Researcher: Let's start with the surface this antibody Fv covers. The target is a pentapeptide repeat-containing protein from Hyphomicrobiales, and the sequence may be just one domain of it. I number each chain sequentially from its first residue, not by an antibody scheme.
Target: MAPFFLGNTFLPAFREANLEGADFSHCNVKTSDFSRANLALATFFGSAIDAAVFDGADLTGTIFEGASAFGYVFGKGELPPR
Starting design, HC then LC: VH: QVQLQQSGAELVKPGASVKLSCKASGYTGPFYYIYWVKQRPGQGLEWIGEIEAADGDTNFNEKFKSKATLTVDKSSSTAYMQLSSLTSEDSAVYYCTRGQEFLYWGQGTLVTVSA VL: DIQMTQSPASLSVSVGETVTITCRASENVRNLVAWYQQKQGKSPQLLVYAANKLDDGVPSRFSGSGSGTQYSLKINSLQSEDFGSYYCQHRSKNYYTFGGGTKLEIK

Predicted structure:
């Protein structure tokens, strides 16, 4: 049940979604709203996350290595503000 | 790549407080958590709590909520844990770790509480 | 709170043997399980995360497996540098629990 979204631009409406294990690798999710979403074990490797919102999200085990926001590239084990 | 250097061993008396430090060097982006782990001699590992470096937000193992205080000095890349009202149960090695999945570990600080 | 029951508590084995260490969670932990190695006198080091993913630089003789409430760490063809203590860990959004540990002694 892990969604796969490779390479696509997304609408900003994932609030409270169950996205456990979802694969957002190399996706453009700029401005997407993941507030209170379950993103446990998901990956944003190599994705664009500028202005994406993660307030209250479950980011347990979520991969952000290689993701970028406003020119900053996330390192291994780093997490965006939530 | 990230290295964590912890402060030296402490010998303290019951009822005192101690403040342990954990200084990061190497690559240090702004989006990280510092975690603290306790290990009593010959015993297993126990999570104490965490602090988000950017905002200072904390989360604790309930067992340690009244025992430990966590802070971060961003300008020096140093995290601190203060342990209060020390008893012999607090004698342990204390580790700091950085990064989700506890990727980088300090060398540990031995705290000995002795009358 | 979720408990992680690790077994065995200790194990004496010879170089070249295959070892399996297990953790049982008190409820379904959805593969949010990690494994750490701690050599005598050293800090723990991550081996496996997300139940079955090896951290960078970990030898391929280590592997993690499991789902639901049962998880295992396997060491194939044990090497002399593998002795020490091993810990499983569950994590959730706001809480981290370690198993009791397994002391691996090489004969």
């Amino acid at each position: 049940m892990a969604p796969f979204f490779l390479g696509n631009t997304f609408l900003p409406a994932f609030r409270e979604a169950n996205l456990e294990g979802a694969d957002f690798s190399h996706c453009n999710v700029k401005t997407s709203d993941f507030s209170r979403a379950n993103l446990a074990l998901a990956t944003f490797f190599g994705s664009a996350i500028d202005a994406a919102v993660f307030d209250g999200a479950d980011l347990t085990g979520t991969i952000f290595e290689g993701a970028s926001a406003f020119g900053y590239v996330f390192g291994k084990g780093e997490l965006p503000p939530r | 790549q990230v290295q964590l250097q912890q402060s030296g061993a402490e010998l303290v008396k019951p009822g005192a407080s101690v403040k342990l430090s954990c200084k990061a060097s190497g690559y240090t982006g702004p989006f990280y958590y510092i975690y603290w782990v306790k290990q009593r001699p010959g015993q297993g590992l126990e999570w104490i709590g965490e602090i988000e470096a950017a905002d200072g937000d904390t989360n604790f193992n309930e067992k340690f909520k009244s025992k430990a205080t966590l802070t971060v000095d961003k300008s020096s890349s140093t995290a601190y844990m203060q342990l209060s009202s020390l008893t012999s149960e607090d004698s342990a090695v204390y580790y700091c770790t950085r990064g989700q999945e506890f990727l980088y570990w300090g060398q540990g600080t031995l705290v000995t509480v002795s009358a | 709170d979720i408990q992680m029951t690790q077994s065995p508590a200790s194990l004496s084995v010879s170089v070249g043997e295959t070892v399996t260490i297990t953790c049982r969670a008190s409820e379904n932990v959805r593969n949010l399980v990690a494994w750490y190695q701690q050599k005598q006198g050293k800090s723990p080091q991550l081996l496996v995360y997300a139940a079955n993913k090896l951290d960078d630089g970990v030898p391929s003789r280590f592997s993690g497996s499991g789902s639901g409430t049962q998880y295992s760490l396997k060491i194939n063809s044990l090497q002399s540098e593998d002795f020490g203590s091993y810990y499983c860990q569950h994590r959730s959004k706001n809480y981290y629990t370690f198993g009791g540990g397994t002391k691996l002694e090489i004969k």
What does the binder sit on?

Modeller: Mostly loops. One patch runs from the target's Ala57 to Ile63, and another from Lys76 to Arg82. Tyr72 and Phe74 add an aromatic strand edge, while Glu20 and Leu41 lie further out. HC covers Tyr72, Phe74 and the Lys76 to Arg82 stretch, and its Gln100 reaches Gly61 and Thr62. LC holds Glu20, Leu41, Thr60 and Lys76. Everything here, structures and changes in binding alike, is computed; none of it is measured.

Researcher: So the starting design is the first baseline. The first candidate carries two HC swaps, G99F and L103I. Gly99 only grazes the target's Gly77, and Leu103 rests on its Lys76. Is the pair an upgrade over the baseline for binding?

Modeller: No, it's predicted to be a large downgrade, so the baseline stays. The model finds no reliable placement for either new side chain, so there are no contacts to compare. Phe is far bulkier than Gly, and crowding at 99 is one plausible reason.

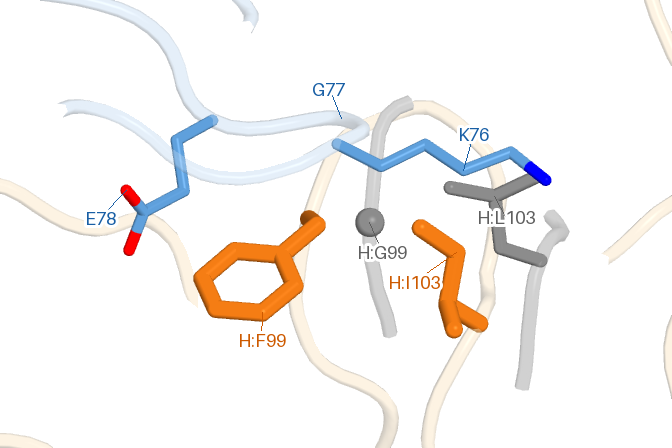
HC G99F and L103I near the target's Lys76, Gly77 and Glu78, with the old side chains in gray, the new ones in orange and the target's residues in blue. The close-ups each come from a single predicted structure, whose polar contacts are dashed; only those that persist from model to model count as bonds in the text.

Researcher: Next, two LC swaps, R30Y and L32D. Arg30 forms a salt bridge with the target's Glu20, and Leu32 lies against Leu41 and Thr60. Does this candidate raise binding?

Modeller: It doesn't; the predictions lower it by a wide margin, and the baseline is unchanged. Again no trustworthy pose emerges. Tyr can't replace Arg's positive charge opposite Glu20, and Asp puts a negative charge where a greasy side chain met Leu41. Either could be to blame.

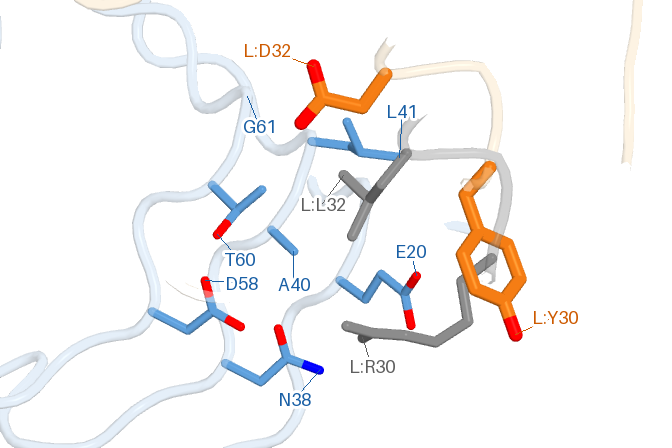
LC R30Y and L32D with the target's Glu20, Asn38, Ala40, Leu41, Asp58, Thr60 and Gly61.

Researcher: Now HC G29S with LC N31Y. Gly29 touches the target's Tyr72 and Glu78 only lightly, and Asn31 does the same with Leu41. What do these swaps do to the strength of the complex?

Modeller: They weaken it, by prediction, and the baseline holds. Yet Ser29 gains hydrogen bonds to Tyr72 and Glu78, HC Tyr27 bonds to Glu78, and HC Glu50 forms a salt bridge with Arg82. LC Tyr31 still only brushes Leu41. Against that, HC Phe31 loses its backbone-to-backbone hydrogen bond with Leu79, and HC Tyr33 loses its hydrogen bond to Arg82. Those losses may outweigh the gains, but the contacts alone don't settle it.

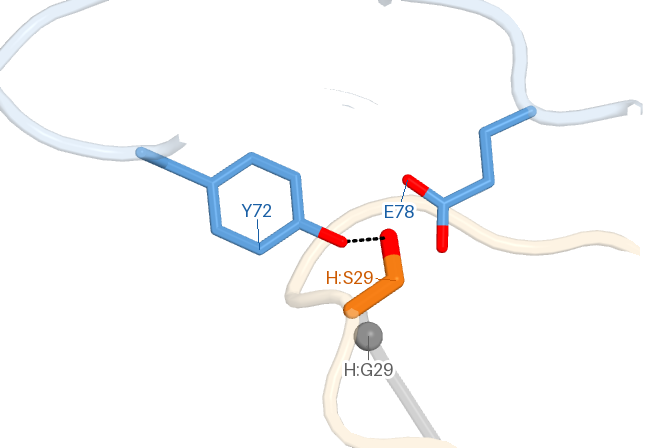
HC G29S beside the target's Tyr72 and Glu78.

Researcher: Two more in LC: L32V and D55N. Leu32 covers the target's Leu41 and Thr60, and Asp55 pairs with the charge on Lys76. Would you be able to tell me whether this candidate damages the interface?

Modeller: Yes, binding likely suffers, and badly. The baseline stays, and the model gives no dependable pose. Asn is close to Asp in size but neutral, so it can't form the salt bridge with Lys76. Val is also smaller than Leu, so the blame can't be divided.

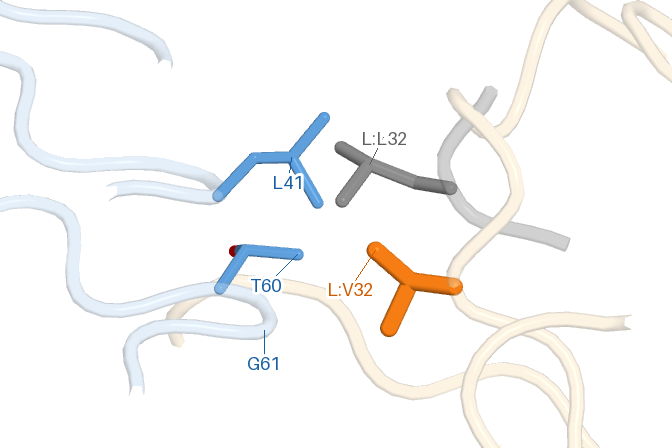
LC L32V with the target's Leu41, Thr60 and Gly61.

Researcher: Then LC N31S and D56I. Asn31 has only a light touch on the target's Leu41, while Asp56 is the other salt-bridge partner of Lys76. Following these swaps, how does the binder compare with the baseline?

Modeller: It is expected to bind worse than the baseline, which therefore stands. Ser31 makes no lasting contact, and Ile56 merely skims Lys76. Ile has no charge to offer a lysine, which probably accounts for at least part of the loss.

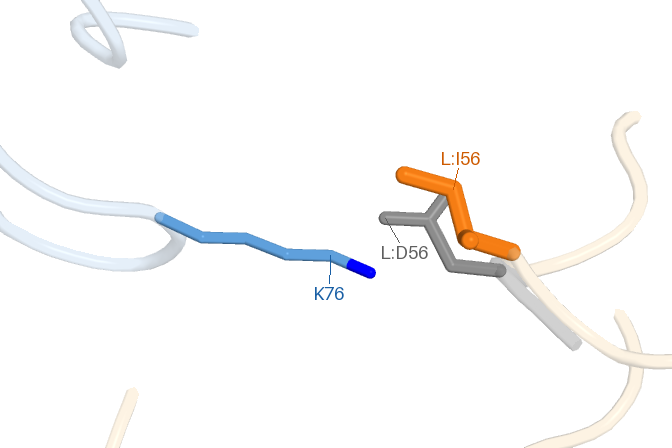
LC D56I facing the target's Lys76.

Researcher: Back to HC, with F31R and Q100N. Phe31 lies against the target's Tyr72, Phe74 and Pro81 and shares a backbone-to-backbone hydrogen bond with Leu79. Gln100's side chain hydrogen-bonds to the backbone of Gly61 and Thr62, its backbone bonds to that of Gly77, and it also touches Leu79. Is the candidate an upgrade?

Modeller: No, the predictions call it a downgrade, and nothing carries forward. Arg31 now rests on Pro80 and Pro81, away from the aromatic pair. Asn100 keeps the backbone bond to Gly77 but loses Gly61, Thr62 and Leu79. HC Tyr27 gains contact with Tyr72. Asn is shorter than Gln, which may explain the lost reach, though the Arg swap could matter as much.

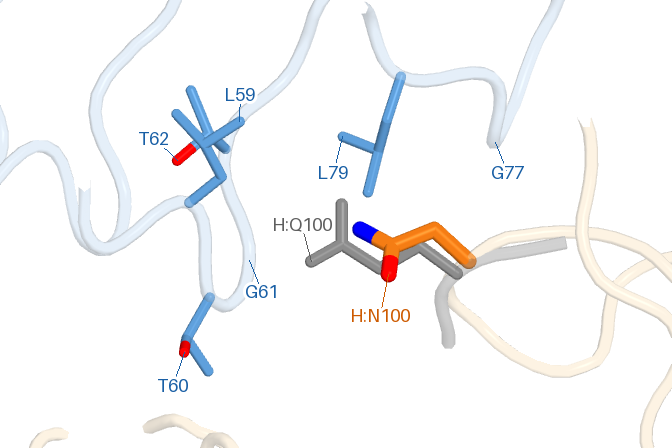
HC Q100N with the target's Leu59, Thr60, Gly61, Thr62, Gly77 and Leu79.

Researcher: The same glutamine changes again: HC Q100M, with LC K93L. Lys93's side chain hydrogen-bonds to the backbone of the target's Gly56 and lies along Asp58, and its own backbone bonds to Thr60. Does this pair raise binding?

Modeller: It doesn't; predicted binding drops sharply, and the baseline remains. No firm pose is available to inspect. Met and Leu side chains can't make the hydrogen bonds that Gln and Lys make here, a likely cost at both sites.

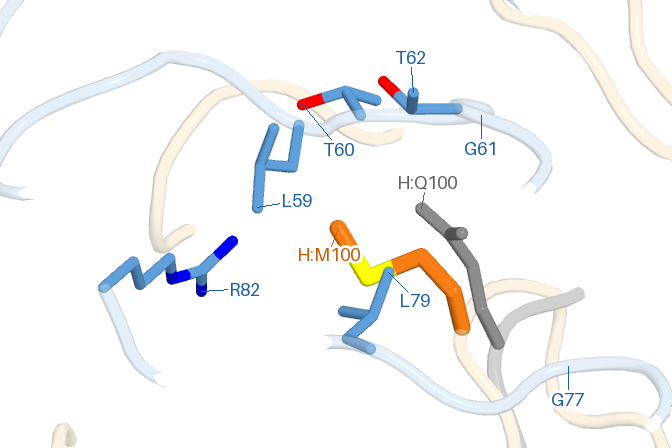
HC Q100M with the target's Leu59, Thr60, Gly61, Thr62, Gly77, Leu79 and Arg82.

Researcher: And HC Q100T with E101Q? Glu101 just grazes the target's Gly61. What happens to the strength of the complex?

Modeller: It weakens, according to the predictions, so the baseline is kept. Thr100 holds the backbone bond to Gly77 and touches Leu79, but the side-chain bonds to Gly61 and Thr62 are gone. Gln101 makes only slight contact with Gly61 and Ile63. Thr, like Asn, is shorter than Gln, so lost reach is again a reasonable guess.

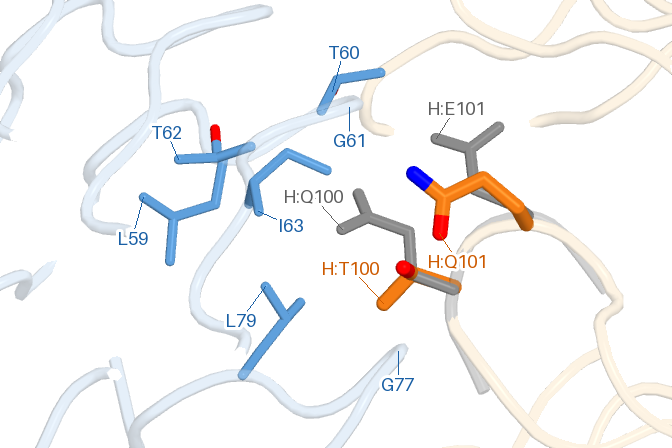
HC Q100T and E101Q with the target's Leu59, Thr60, Gly61, Thr62, Ile63, Gly77 and Leu79.

Researcher: HC G29A comes with LC D55S. Gly29 sits lightly by the target's Tyr72 and Glu78, and Asp55 pairs with Lys76. Does this candidate damage the interface?

Modeller: Yes, binding likely suffers heavily, and the baseline doesn't move. The model can't place the swapped residues reliably. Ser is neutral, so the charge pairing with Lys76 has nothing to replace it; what Ala29 contributes is unclear.

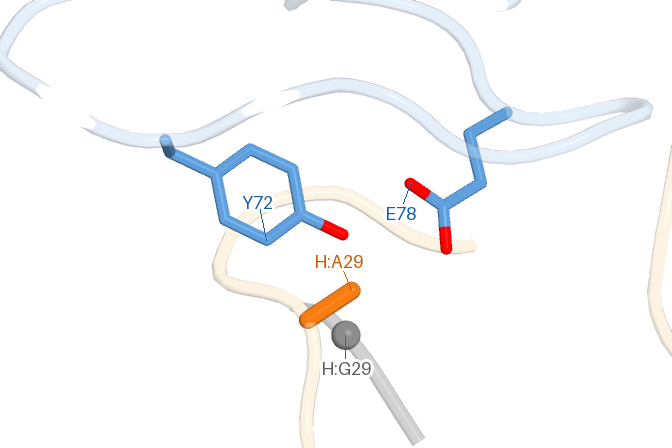
HC G29A beside the target's Tyr72 and Glu78.

Researcher: Now HC Y27V and LC S92T. Tyr27 hydrogen-bonds to the target's Tyr72, and Ser92 lightly touches Thr60. How does the binder compare with the baseline?

Modeller: It is predicted to bind comparably, so the baseline stays as it is. Val27 has no lasting contact, and Thr92 still just touches Thr60. The hydrogen bond from Tyr27 therefore seems to add little.

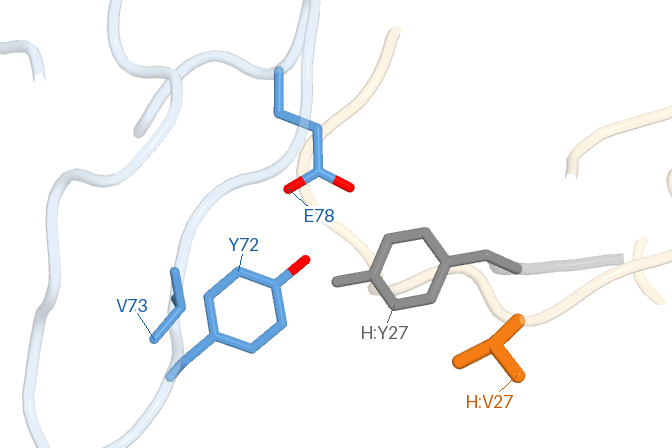
HC Y27V with the target's Tyr72, Val73 and Glu78.

Researcher: A single swap this time: HC E52Y. Glu52 makes only marginal contact with the target's Pro81. Is it an upgrade over the baseline?

Modeller: Yes, it's a predicted upgrade, and Tyr52 joins the baseline. Its side chain hydrogen-bonds to the backbone of Leu79 and Pro80 and lies against Pro81, while HC Phe31 also picks up Glu78. An aromatic ring with a hydroxyl suits a proline beside open backbone, and with no other swap present, the gain belongs to this one.

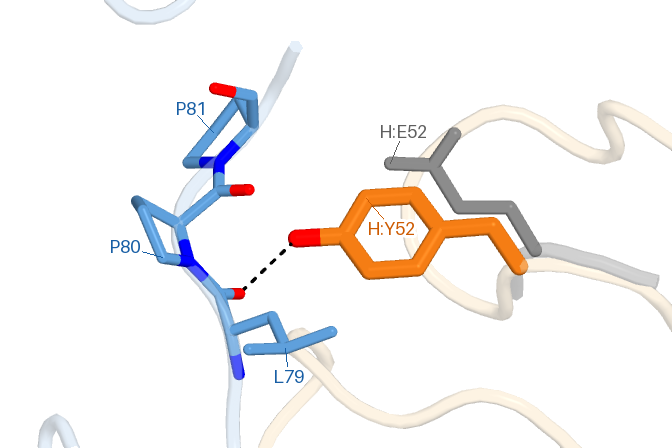
HC E52Y with the target's Leu79, Pro80 and Pro81.

Researcher: On top of Tyr52, HC F31Y and L103Y. Phe31 now covers the target's Tyr72, Phe74, Glu78 and Pro81 and keeps its backbone bond to Leu79; Leu103 rests on Lys76. Do they raise binding?

Modeller: They do, by prediction, and both are carried forward. Tyr31 keeps the aromatic contacts, Pro81 and the backbone bond, though not Glu78. Tyr103 spans Lys76 and Gly77. Elsewhere, HC Arg98 forms a salt bridge with Glu78, and Gln100's side chain bonds to the backbone of Leu59. Tyr's larger surface at 103 may help, but the pair can't be separated.

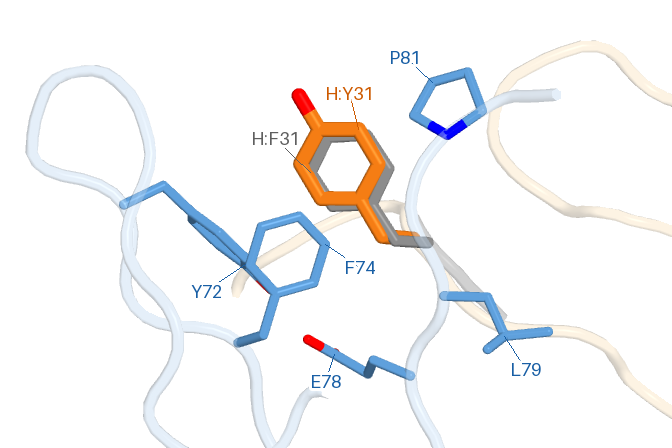
HC F31Y with the target's Tyr72, Phe74, Glu78, Leu79 and Pro81.

Researcher: Next, HC Y31L with G99Q. Tyr31 has the contacts you just described, and Gly99 barely meets the target's Gly77. What do the swaps do to the complex?

Modeller: They weaken it greatly in the predictions, and the baseline stays. Leu31 has no stable contact, although Gln99 reaches Gly77 and Glu78. Nearby, HC Tyr33 gives up Leu79 while Tyr32 takes it on, and Tyr52 moves from Leu79 and Pro81 to Arg82. Losing the aromatic ring at 31 is a likely factor; the bulk added at 99 may be another.

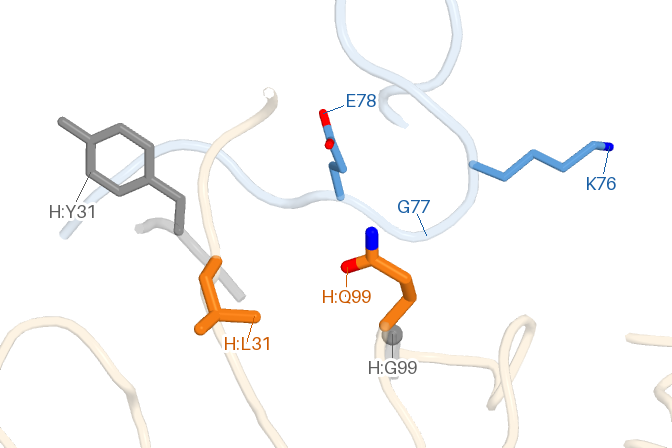
HC Y31L and G99Q near the target's Lys76, Gly77 and Glu78, with the old binder laid onto the new pose.

Researcher: HC E101F and LC R91I follow. Glu101 only skims the target's Gly61 and Gly77. Arg91 lies on Thr60, with its positive charge close to Arg82. Is the interface damaged?

Modeller: No, the swaps likely benefit binding, and both enter the baseline. Phe101 now covers Leu41 and Gly61, and Ile91 keeps Thr60 without the like charge near Arg82. Gln100 pays for it, losing its contact with Gly61, its bond to Thr62 and its backbone bond to Gly77. More greasy contact and less repulsion would fit the gain, in unknown shares.

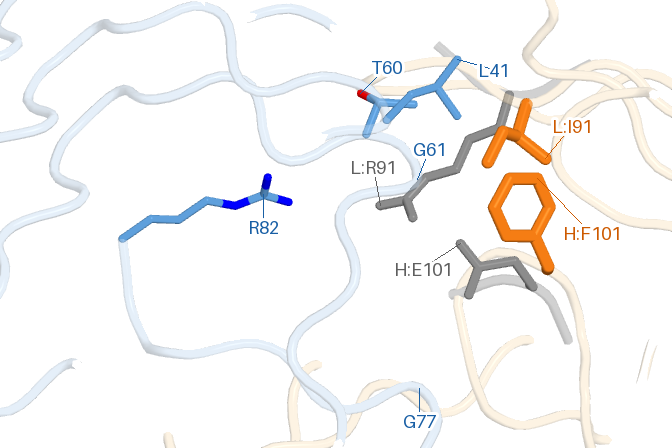
HC E101F and LC R91I with the target's Leu41, Thr60, Gly61, Gly77 and Arg82.

Researcher: Now HC Y31F and Y103L, which restore the starting residues at both positions. Tyr31 lies on the target's Tyr72, Phe74, Glu78 and Pro81 with its backbone bond to Leu79, and Tyr103 on Lys76 and Gly77. How does this candidate compare?

Modeller: It is predicted to bind worse than the baseline, so both tyrosines stay. Phe31 keeps every listed contact, whereas Leu103 loses Gly77. Gln100 regains Gly61, Thr62 and the backbone bond to Gly77 but gives up Leu59 and Thr60. The smaller side chain at 103 may be the weak point, though the paired swap leaves that open.

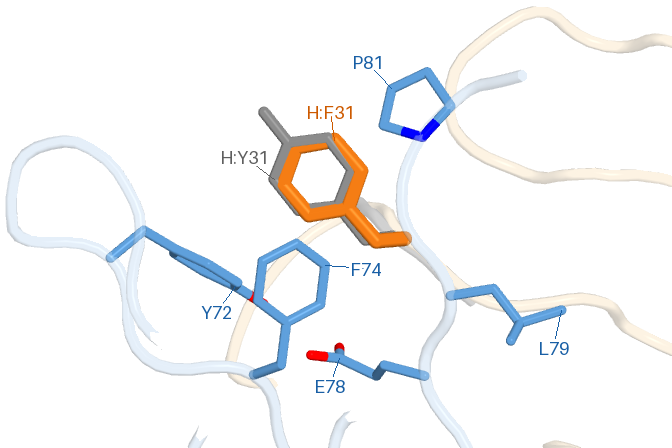
HC Y31F with the target's Tyr72, Phe74, Glu78, Leu79 and Pro81.

Researcher: And HC Y27K with D55N? Neither Tyr27 nor HC Asp55 has a lasting contact with the target in this baseline. Is it an upgrade?

Modeller: No, the predictions make it a sideways move, and the baseline is retained. Lys27 hydrogen-bonds to Tyr72 and to the backbone of Val73, and touches Phe74 and Gly75; Asn55 still contacts nothing. The contacts don't explain why those additions bring no gain. Perhaps a flexible, exposed lysine gains little from them.

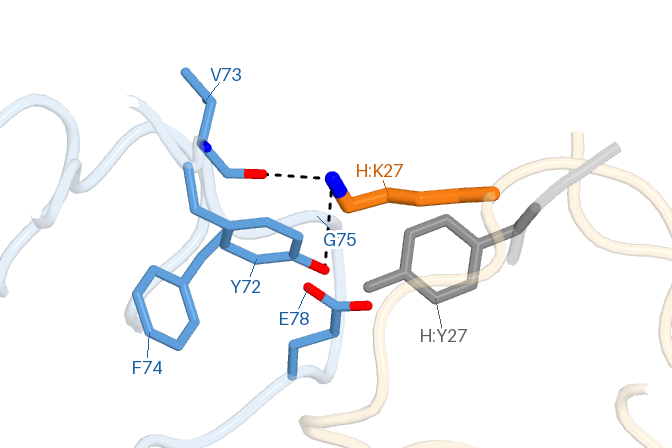
HC Y27K with the target's Tyr72, Val73, Phe74, Gly75 and Glu78.

Researcher: So which design finishes as the overall best?

Modeller: The one with HC F31Y, E52Y, E101F and L103Y plus LC R91I. It is predicted to bind far better than the starting design, with a confidently modelled interface.
Final design, HC then LC: VH: QVQLQQSGAELVKPGASVKLSCKASGYTGPYYYIYWVKQRPGQGLEWIGEIYAADGDTNFNEKFKSKATLTVDKSSSTAYMQLSSLTSEDSAVYYCTRGQFFYYWGQGTLVTVSA VL: DIQMTQSPASLSVSVGETVTITCRASENVRNLVAWYQQKQGKSPQLLVYAANKLDDGVPSRFSGSGSGTQYSLKINSLQSEDFGSYYCQHISKNYYTFGGGTKLEIK

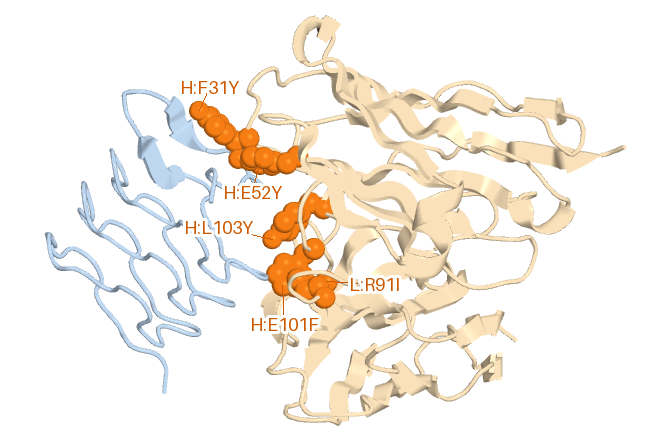
The whole final complex, with the target in pale blue, the binder in pale orange and the side chains that differ from the start as orange spheres.

Researcher: What does this target want from a binder?

Modeller: The predictions favor aromatic side chains in HC against the Tyr72, Phe74 and Leu79 to Pro81 surface. Tyr52 has the clearest support, since it was tried alone. Position 31 wants an aromatic: Arg and Leu both appear in weaker candidates, while the choice of Tyr over Phe is tied to Tyr103. Phe101 over Leu41 and Gly61 looks favorable, but shares its credit with LC Ile91.

At HC 100, keep Gln, whose side chain reaches the target's loop backbone; Asn, Thr and Met all come in losing pairs. Keep Gly at HC 29 and 99, where every replacement also sits in a losing pair.

In LC, the predictions favor acids at 55 and 56 facing Lys76, Arg30 facing Glu20, Leu32 against Leu41 and Thr60, and Lys93 by Asp58. Avoid neutralizing those charges or putting a charge at 32, with the caution that most of this evidence comes from paired swaps. HC 27 looks tolerant: Tyr, Val and Lys come out about even, so effort is better spent elsewhere.